Nanobody mutations against a bacterial thioesterase domain-containing protein

A tryptophan on a helix near the N-terminus was the landmark of the site on the target, a bacterial thioesterase domain-containing protein. The same helix carried small alanines among long polar and charged side chains, and a strand with alternating acidic and nonpolar patches lay nearby. Every binding call here came from computed assessments of predicted structures, and nothing was measured.

Target sequence: MTLTPKERAARAAQAMWSPDRASQWLGMELAEVDEGAATLRLTVEPHHCNGHGMCHGGITFALADSAFAFACNSRNAATVAQQNNITYVAPAREGDTLTARAQERALNGRSGAYDVQVPTRPVP

Starting nanobody (VHH) sequence: QLQLVESGGGLVQAGGSMRLSCAASGSTVLYKMGWHRQAPGKQRELVAAIFIDEPTYDDSVKGRFTISRDNTKNTVYLQMNSLKVEDTAVYYCARRHIFSPSGIYWGQGTQVTVSS

In silico complex, binder last:
Amino acid sequence: MTLTPKERAARAAQAMWSPDRASQWLGMELAEVDEGAATLRLTVEPHHCNGHGMCHGGITFALADSAFAFACNSRNAATVAQQNNITYVAPAREGDTLTARAQERALNGRSGAYDVQVPTRPVP
Amino acid sequence: QLQLVESGGGLVQAGGSMRLSCAASGSTVLYKMGWHRQAPGKQRELVAAIFIDEPTYDDSVKGRFTISRDNTKNTVYLQMNSLKVEDTAVYYCARRHIFSPSGIYWGQGTQVTVSS
């Protein structure tokens, strides 16, 4: 049976997501997945925040790291990351939605380069 | 805005067949899609669900109903064969994101009436 690339990515994502207690505990959502790409979201809650009421940078990094991991896993094959580029934008606060989008930019055999962007989406 | 639009319901004689459709306004690939039904005076109950290509069925419909999906049209189908009067209910399309703590999103429902 032949799955489409997107269906294959979704099945690989399910296998990775089911045991991923860290991402689930933090309240992440896997919003999109495709071959070589993944988008995760997190709405900032009080327990994500530092003492200044801003989302802790470690939370933002965890979100970016998970987005990278799901993008890497999407081909359901062993892939070693050679390079990651992560871009952060303005700090986030309670109620904001963080969106981490990881995209494969190059694949050379089993080595990949990925861009990860974590823009802030203000609460409307 | 997310929409789930059911169609295909109506009146059918016992022993007959009917196909329900549920068109989603967005991709269904990351979602468990399903059909639930609610007969008068009863609780809403799961009939069938599908994730990608893996269906599940309530025992009462196994062998008679088939759930399928066409991801190019973002549409889920319920083929109902050998219908019984007991299958009379409002049928609801349901969507659940399996990678999110969010709840079930429901369609508006379509009436299926099986006459003897």
């Amino acid at each position: 049976m032949t799955l489409t690339p997107k269906e294959r990515a979704a099945r690989a994502a399910q296998a990775m997501w089911s045991p991923d207690r860290a991402s689930q505990w933090l309240g992440m959502e896997l919003a999109e997945v495709d071959e070589g790409a993944a988008t995760l979201r997190l709405t900032v809650e009080p327990h994500h925040c530092n003492g200044h009421g801003m989302c802790h940078g470690g939370i933002t990094f965890a979100l970016a790291d998970s987005a990278f991991a799901f993008a890497c896993n999407s081909r359901n094959a062993a892939t070693v990351a050679q390079q990651n580029n992560i871009t952060y934008v303005a700090p986030a606060r309670e109620g904001d939605t963080l969106t981490a989008r990881a995209q494969e930019r190059a694949l050379n055999g089993r080595s990949g380069a990925y861009d990860v962007q974590v823009p802030t989406r203000p609460v409307p | 805005q997310l929409q789930l639009v059911e169609s295909g319901g109506g009146l059918v004689q016992a022993g007959g067949s009917m196909r329900l459709s549920c068109a989603a306004s967005g991709s269904t690939v990351l979602y468990k899609m399903g059909w639930h039904r609610q007969a008068p005076g009863k609780q809403r109950e799961l009939v069938a669900a599908i994730f990608i290509d893996e269906p599940t069925y309530d025992d009462s419909v196994k062998g008679r109903f088939t759930i399928s999906r066409d991801n190019t049209k973002n549409t889920v189908y319920l083929q109902m064969n050998s219908l019984k009067v007991e299958d009379t209910a409002v049928y609801y399309c349901a969507r659940r994101h399996i990678f999110s703590p969010s709840g079930i999103y429901w369609g508006q429902g379509t009436q299926v009436t099986v006459s003897s």

Residues were numbered sequentially along each chain, with no antibody numbering scheme. In the starting model, the binder's CDR2 lay against the target helix, while CDR1 and CDR3 each reached both helix and strand. Each variant was made from the best design so far, called the template.

Looked at p.Glu54Leu in CDR2, and the predicted call was enhanced binding. Binder Glu54 had formed a salt bridge with target Arg11 on the helix, whereas leucine rested against that arginine. Exposed salt bridges often contribute little, and with binder Asp53 already paired to Arg11, another acid may have cost more in lost hydration than it returned. Elsewhere, binder Phe51 gained contact with Arg11, and binder His97 lost its hydrogen bond and packing with target Glu29. This variant became the template.

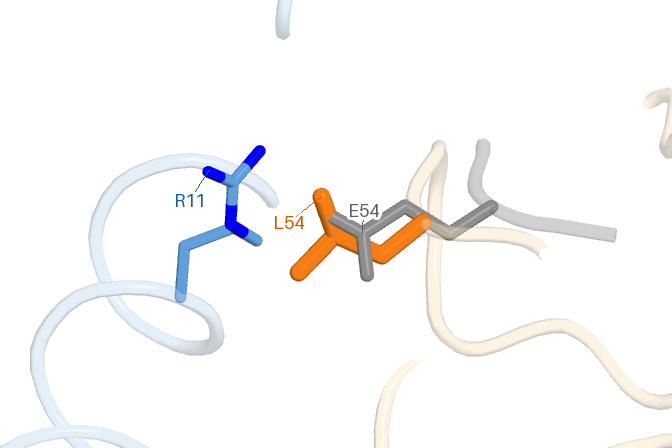
Close-up of p.Glu54Leu beside target Arg11, with the old side chain in gray, the new one in orange and the target in blue. The close-ups each come from a single predicted structure, whose polar contacts are dashed; the discussion ignores those that don't recur across predictions.

The computed binding call for p.Phe51Asn in CDR2 was a large loss. Binder Phe51 had covered target Ala10, Arg11 and Gln14, and the asparagine variant could not be placed reliably on the target. A short polar amide probably could not replace the broad surface that the ring laid along the helix. Phe51 stayed.

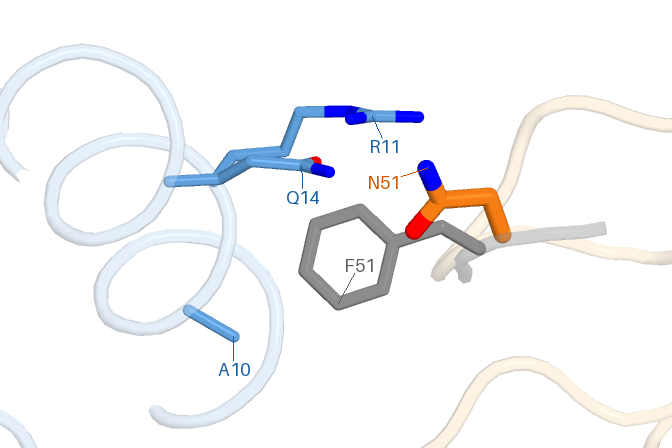
Close-up of p.Phe51Asn with target Ala10, Arg11 and Gln14.

The p.Phe99Tyr variant, in CDR3, was predicted to bind the target far worse. Binder Phe99 had nestled among target Ala13, Gln14, Trp17 and Leu30, between helix and strand, with its backbone hydrogen-bonded to that of target Leu30. Tyrosine gave no trustworthy complex. Since it adds only a hydroxyl, the pocket may have lacked either room or a polar partner at the tip of the ring. The mutation was dropped.

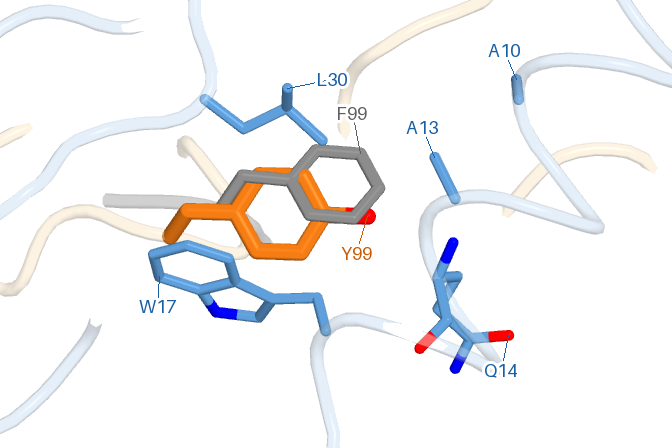
Close-up of p.Phe99Tyr with target Ala13, Gln14, Trp17 and Leu30.

Modelled binding strength for the p.His97Asn variant seemed lower than for the template. In the template, this CDR3 histidine only grazed target Glu29, Leu30 and Ala31 on the strand. Asparagine still brushed Glu29 and Leu30 but no longer reached Ala31, and a salt bridge from binder framework Arg69 to target Glu7 disappeared. Such faint local contacts explained little, although the lost bridge suggested a shift in how the nanobody sat. His97 was kept.

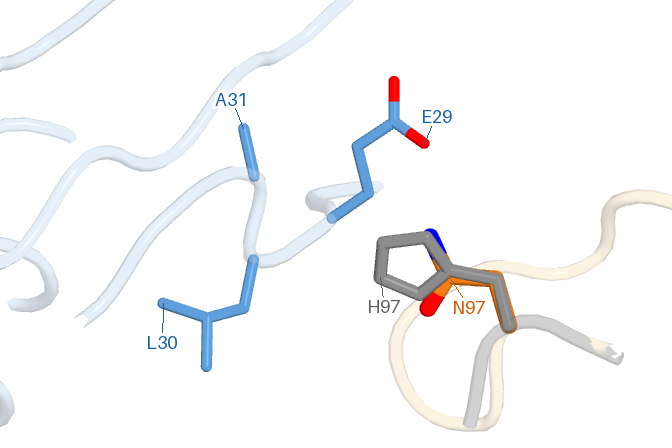
Close-up of p.His97Asn with target Glu29, Leu30 and Ala31.

Predicted affinity after p.Phe51Trp stood about level with that of the template. Tryptophan covered target Ala10, Arg11 and Gln14 as phenylalanine had, which, set against asparagine, suggested that an aromatic face was what mattered. Binder Ile52 lost its packing against target Ala10, however, and binder Ile98 lost both its contact with target Gln14 and its backbone hydrogen bond to target Trp17. Those losses may have offset any benefit of the larger ring. The template was unchanged.

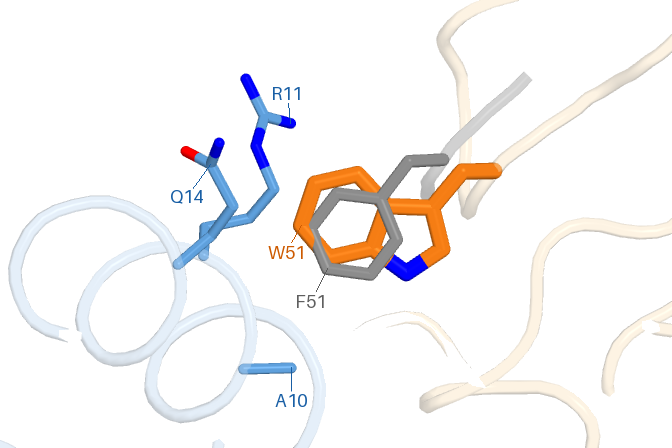
Close-up of p.Phe51Trp with target Ala10, Arg11 and Gln14.

Variant p.Phe99Asn on the binder; computed affinity decreased sharply relative to the template. No dependable binding arrangement emerged. Asparagine would leave much of the space between target Ala13, Trp17 and Leu30 empty and put an amide among largely nonpolar surfaces, a likely double penalty. It was not carried forward.

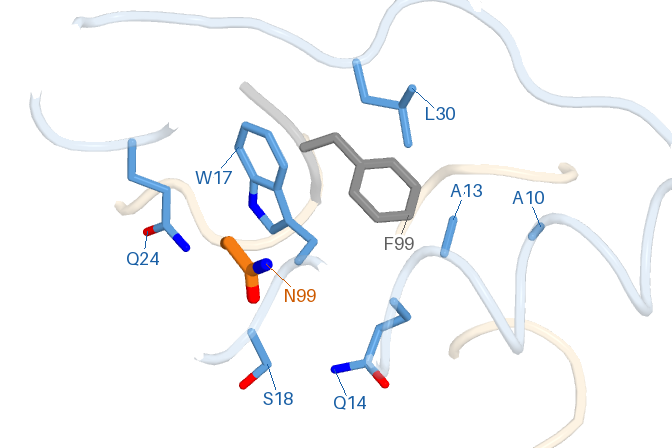
Close-up of p.Phe99Asn, laid onto the template's pose, with target Ala13, Gln14, Trp17 and Leu30.

Looked at p.Leu54Gln, and the predicted call was essentially no effect on binding. Glutamine lay against target Arg11 just as leucine had. It is close to the original glutamate in shape but uncharged, so the earlier gain at this CDR2 position probably owed more to removing the charge than to adding hydrophobicity. Leu54 remained in the template.

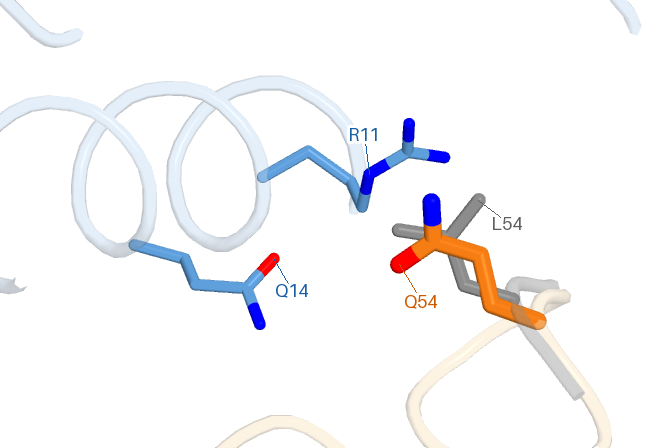
Close-up of p.Leu54Gln with target Arg11 and Gln14.

The modelled binding call for p.Ile52Met in CDR2 was a heavy loss. Binder Ile52 had fitted against target Glu7, Ala10 and Arg11, where the small alanine would leave a hollow between longer side chains. With methionine, the nanobody's placement was uncertain. Methionine is also nonpolar, but longer and more flexible, so the compact, branched shape of isoleucine appeared to matter. Ile52 stayed.

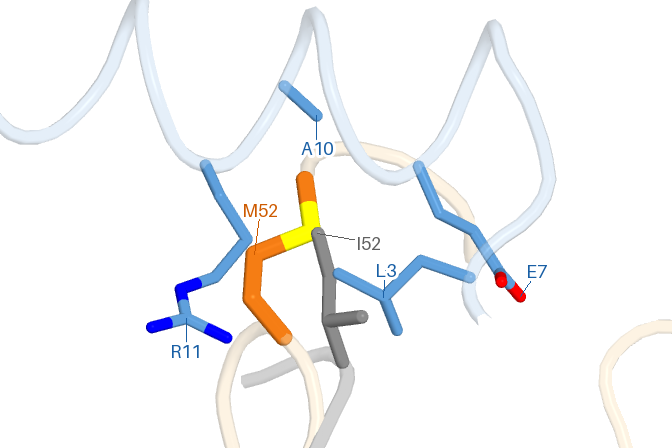
Close-up of p.Ile52Met, laid onto the template's pose, with target Leu3, Glu7, Ala10 and Arg11.

The p.Ile52Ser variant was expected from its model to bind the target much worse. It yielded no credible interface to inspect. Serine is small and polar, and presumably gave up the packing that isoleucine made against target Ala10 and the carbon stems of Glu7 and Arg11. The mutation was set aside.

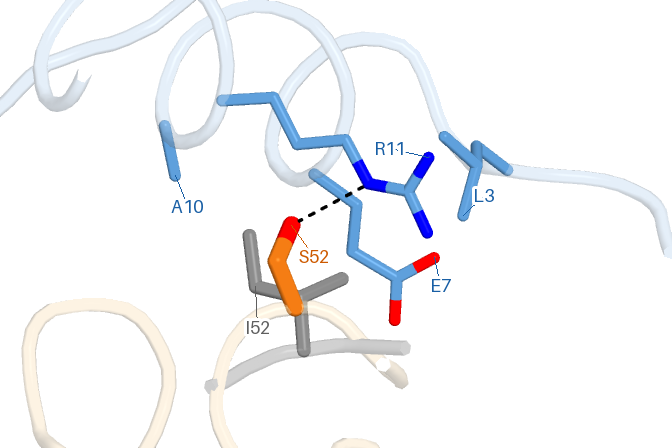
Close-up of p.Ile52Ser with target Leu3, Glu7, Ala10 and Arg11.

Computed binding strength for the p.Phe99Val variant seemed far lower than for the template. The prediction did not settle on a bound orientation. Valine kept this CDR3 position nonpolar, but was probably too short to span target Ala13, Gln14, Trp17 and Leu30 as the ring had. Phe99 was retained.

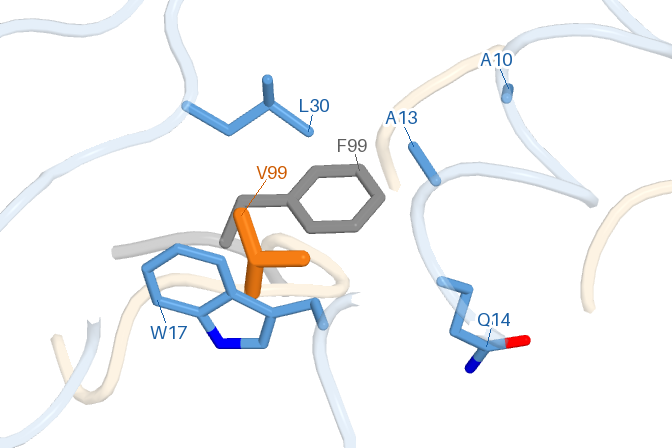
Close-up of p.Phe99Val with target Ala13, Gln14, Trp17 and Leu30.

Predicted affinity after p.Ser100Arg in CDR3 stood below that of the template. Binder Ser100 had rested against target Glu29 on the strand. Arginine kept that contact and added a salt bridge to the glutamate, but also brought its positive charge close to target Arg41. That repulsion, along with the cost of confining a long side chain, may have outweighed the new ion pair. Ser100 stayed.

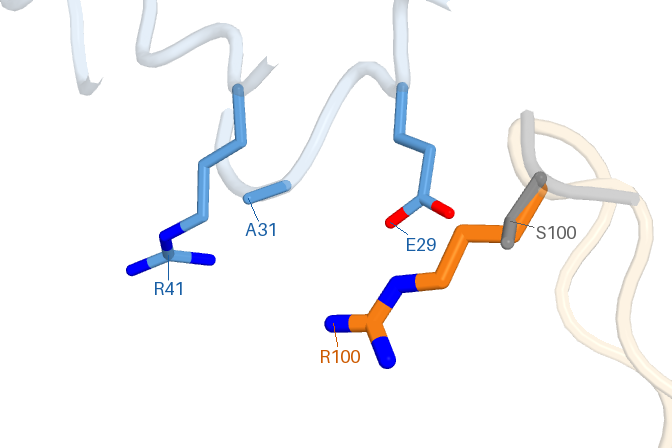
Close-up of p.Ser100Arg with target Glu29, Ala31 and Arg41.

Variant p.Phe99Leu on the binder; modelled affinity fell steeply relative to the template. Leucine comes nearer to phenylalanine in bulk than valine does, yet it too produced no reliable complex. Together with tyrosine and asparagine, these results suggested that the pocket beside target Trp17 favored a flat, nonpolar ring of just this size. The template did not change.

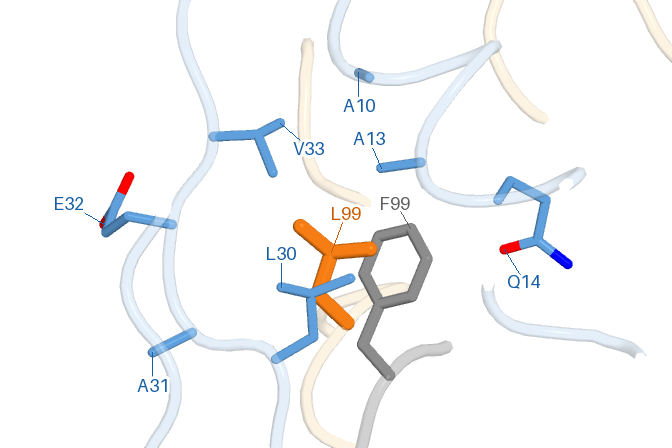
Close-up of p.Phe99Leu with target Ala10, Ala13, Gln14 and Leu30.

Looked at p.Ile52Arg, and the predicted call was greatly reduced binding. The model was too uncertain to supply new contacts. Arginine could in principle have paired with target Glu7, but it would also have put a long, charged chain over target Ala10 and next to the positive Arg11, where isoleucine had packed. It was not kept.

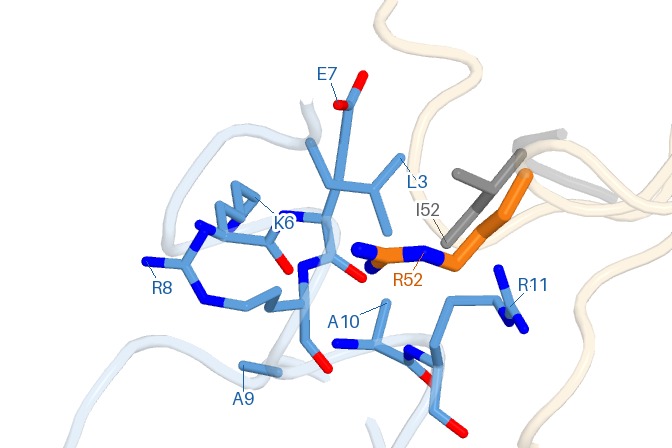
Close-up of p.Ile52Arg, laid onto the template's pose, with target Lys6, Glu7, Ala10 and Arg11.

The computed binding call for p.Ile52Gln was a large loss. Isoleucine's fit against target Glu7, Ala10 and Arg11 gave way to a poorly defined complex. Glutamine had been tolerated at binder position 54, but here it fared like methionine, serine and arginine, consistent with a need for both branching and nonpolar character. Ile52 remained.

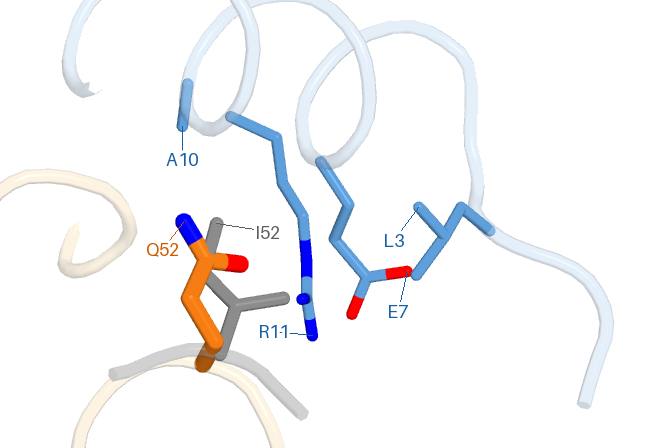
Close-up of p.Ile52Gln with target Leu3, Glu7, Ala10 and Arg11.

The p.Val29Ala variant, in CDR1, was predicted to bind the target worse. Binder Val29 had leaned on target Glu7, while alanine only skimmed Lys6, Glu7 and Ala10 on the helix. Binder Phe51 also lost its packing against target Arg11. The shorter side chain probably left this edge of the interface loosely supported, and the mutation was dropped.

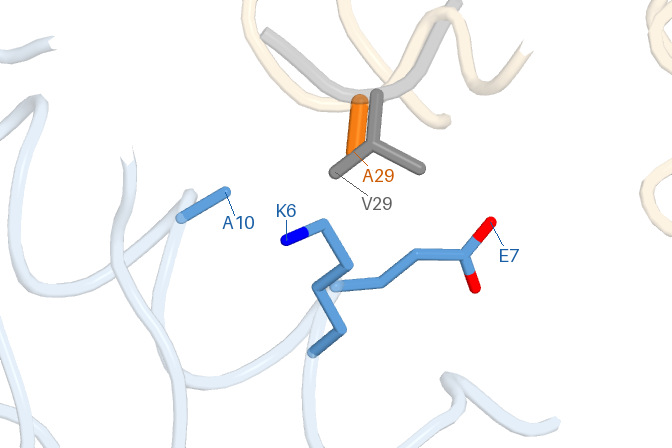
Close-up of p.Val29Ala with target Lys6, Glu7 and Ala10.

Modelled binding strength for the p.Ser100His variant seemed much lower than for the template. Serine had sat against target Glu29, and histidine gave no convincing placement. With arginine also unfavorable, space beside the strand may have been limited, and a rigid ring would be less able to bend away than a flexible chain. Ser100 was kept.

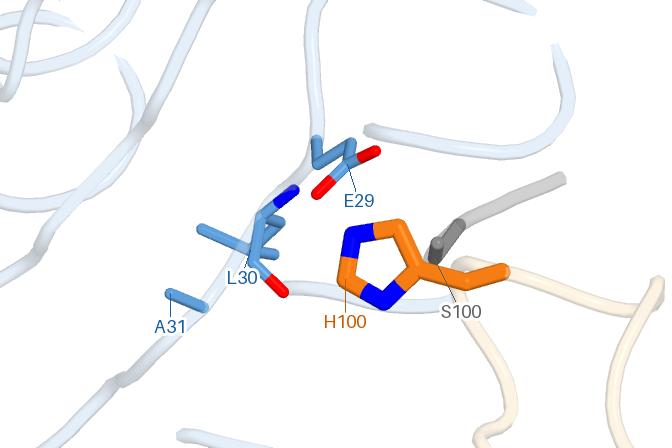
Close-up of p.Ser100His with target Glu29, Leu30 and Ala31.

Predicted affinity after p.Leu30Asn in the binder's CDR1 stood far below that of the template. The leucine had packed against target Glu32 on the strand, and without it the nanobody could not be positioned with confidence. Although that partner was charged, the useful contact may have been with its nonpolar stem, which asparagine would cover poorly. Binder Leu30 stayed.

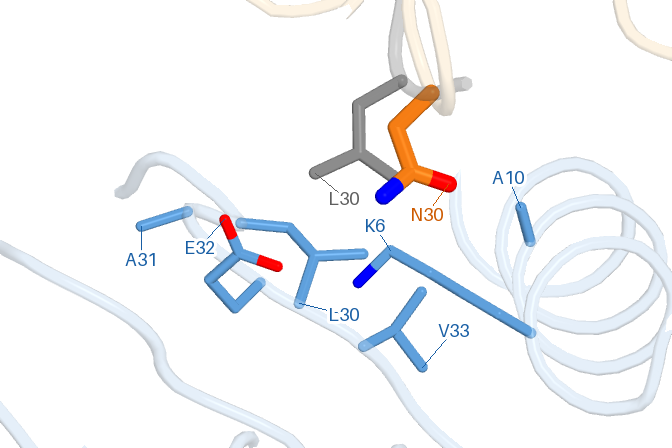
Close-up of binder p.Leu30Asn, laid onto the template's pose, with target Ala31, Glu32 and Val33.

Variant p.Val29Leu on the binder; computed affinity increased relative to the template. Valine had packed only against target Glu7, whereas leucine also reached Lys6 and Ala10. Next door, binder Leu30 gained contact with target Ala31. The progression from alanine through valine to leucine suggested that longer nonpolar reach filled a gap against the helix. This variant became the template.

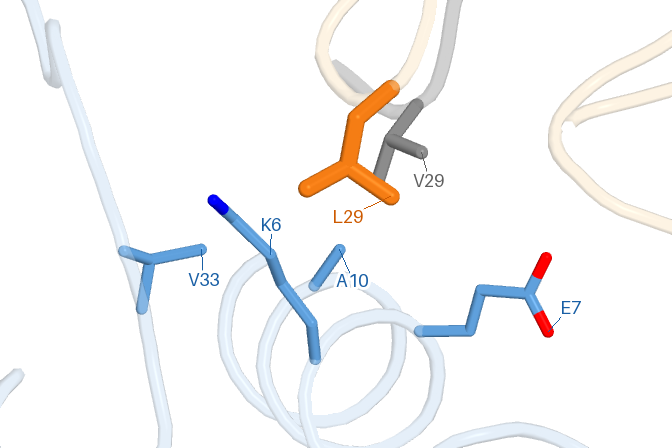
Close-up of p.Val29Leu with target Lys6, Glu7, Ala10 and Val33.

Looked at p.Pro101Arg in CDR3, and the predicted call was enhanced binding. Binder Pro101 had made only glancing contact with target Met28, while arginine extended to a salt bridge with Glu45 in a target loop. Unlike arginine at binder position 100, it found an acid with no like charge evident nearby, which probably explained the difference. Removing proline may also have relaxed the binder's loop. The mutation was carried forward.

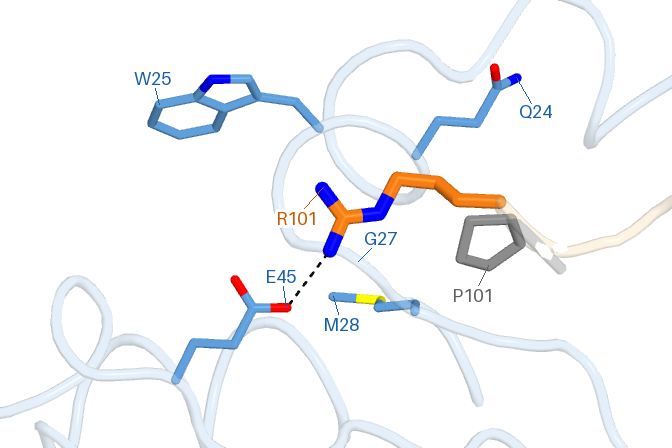
Close-up of p.Pro101Arg with target Trp25, Met28 and Glu45.

The best design overall combined p.Val29Leu, p.Glu54Leu and p.Pro101Arg. It was predicted to bind far better than the starting nanobody, although confidence in its modelled interface was only moderate.

Final sequence: QLQLVESGGGLVQAGGSMRLSCAASGSTLLYKMGWHRQAPGKQRELVAAIFIDLPTYDDSVKGRFTISRDNTKNTVYLQMNSLKVEDTAVYYCARRHIFSRSGIYWGQGTQVTVSS

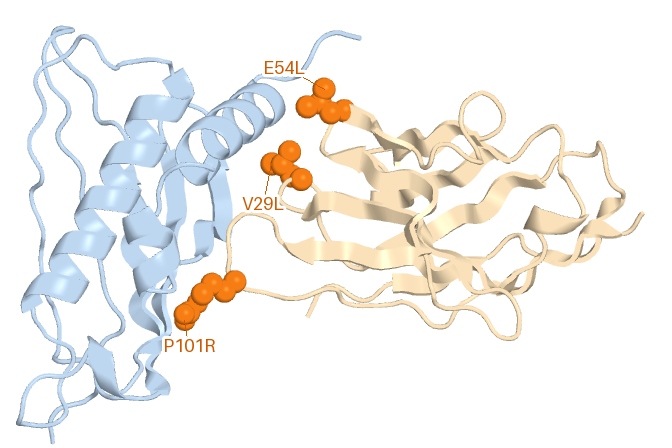
The whole final complex, with the target in pale blue, the binder in pale orange and the side chains that differ from the start as orange spheres.

The predictions favored a binder that met this charged target mainly with well-fitted nonpolar side chains. Binder Phe99 belonged in the pocket beside target Trp17, and binder Ile52 against target Glu7, Ala10 and Arg11, with none of the tested substitutes tolerated at either position. Binder position 51 favored an aromatic ring along the helix, either phenylalanine or tryptophan. In CDR1, leucine was preferred both at position 29, reaching across the helix, and at position 30, against the strand.

Around that core, the models favored a neutral side chain at binder position 54, histidine over asparagine at 97, a small serine at 100 and an arginine at 101 to reach target Glu45. They argued against shrinking the packing residues or making them polar, against even conservative changes at 52 and 99, and against bulk at 100. A salt bridge was not in itself a predicted benefit, and charge seemed best placed at the rim, facing a partner and clear of like charges.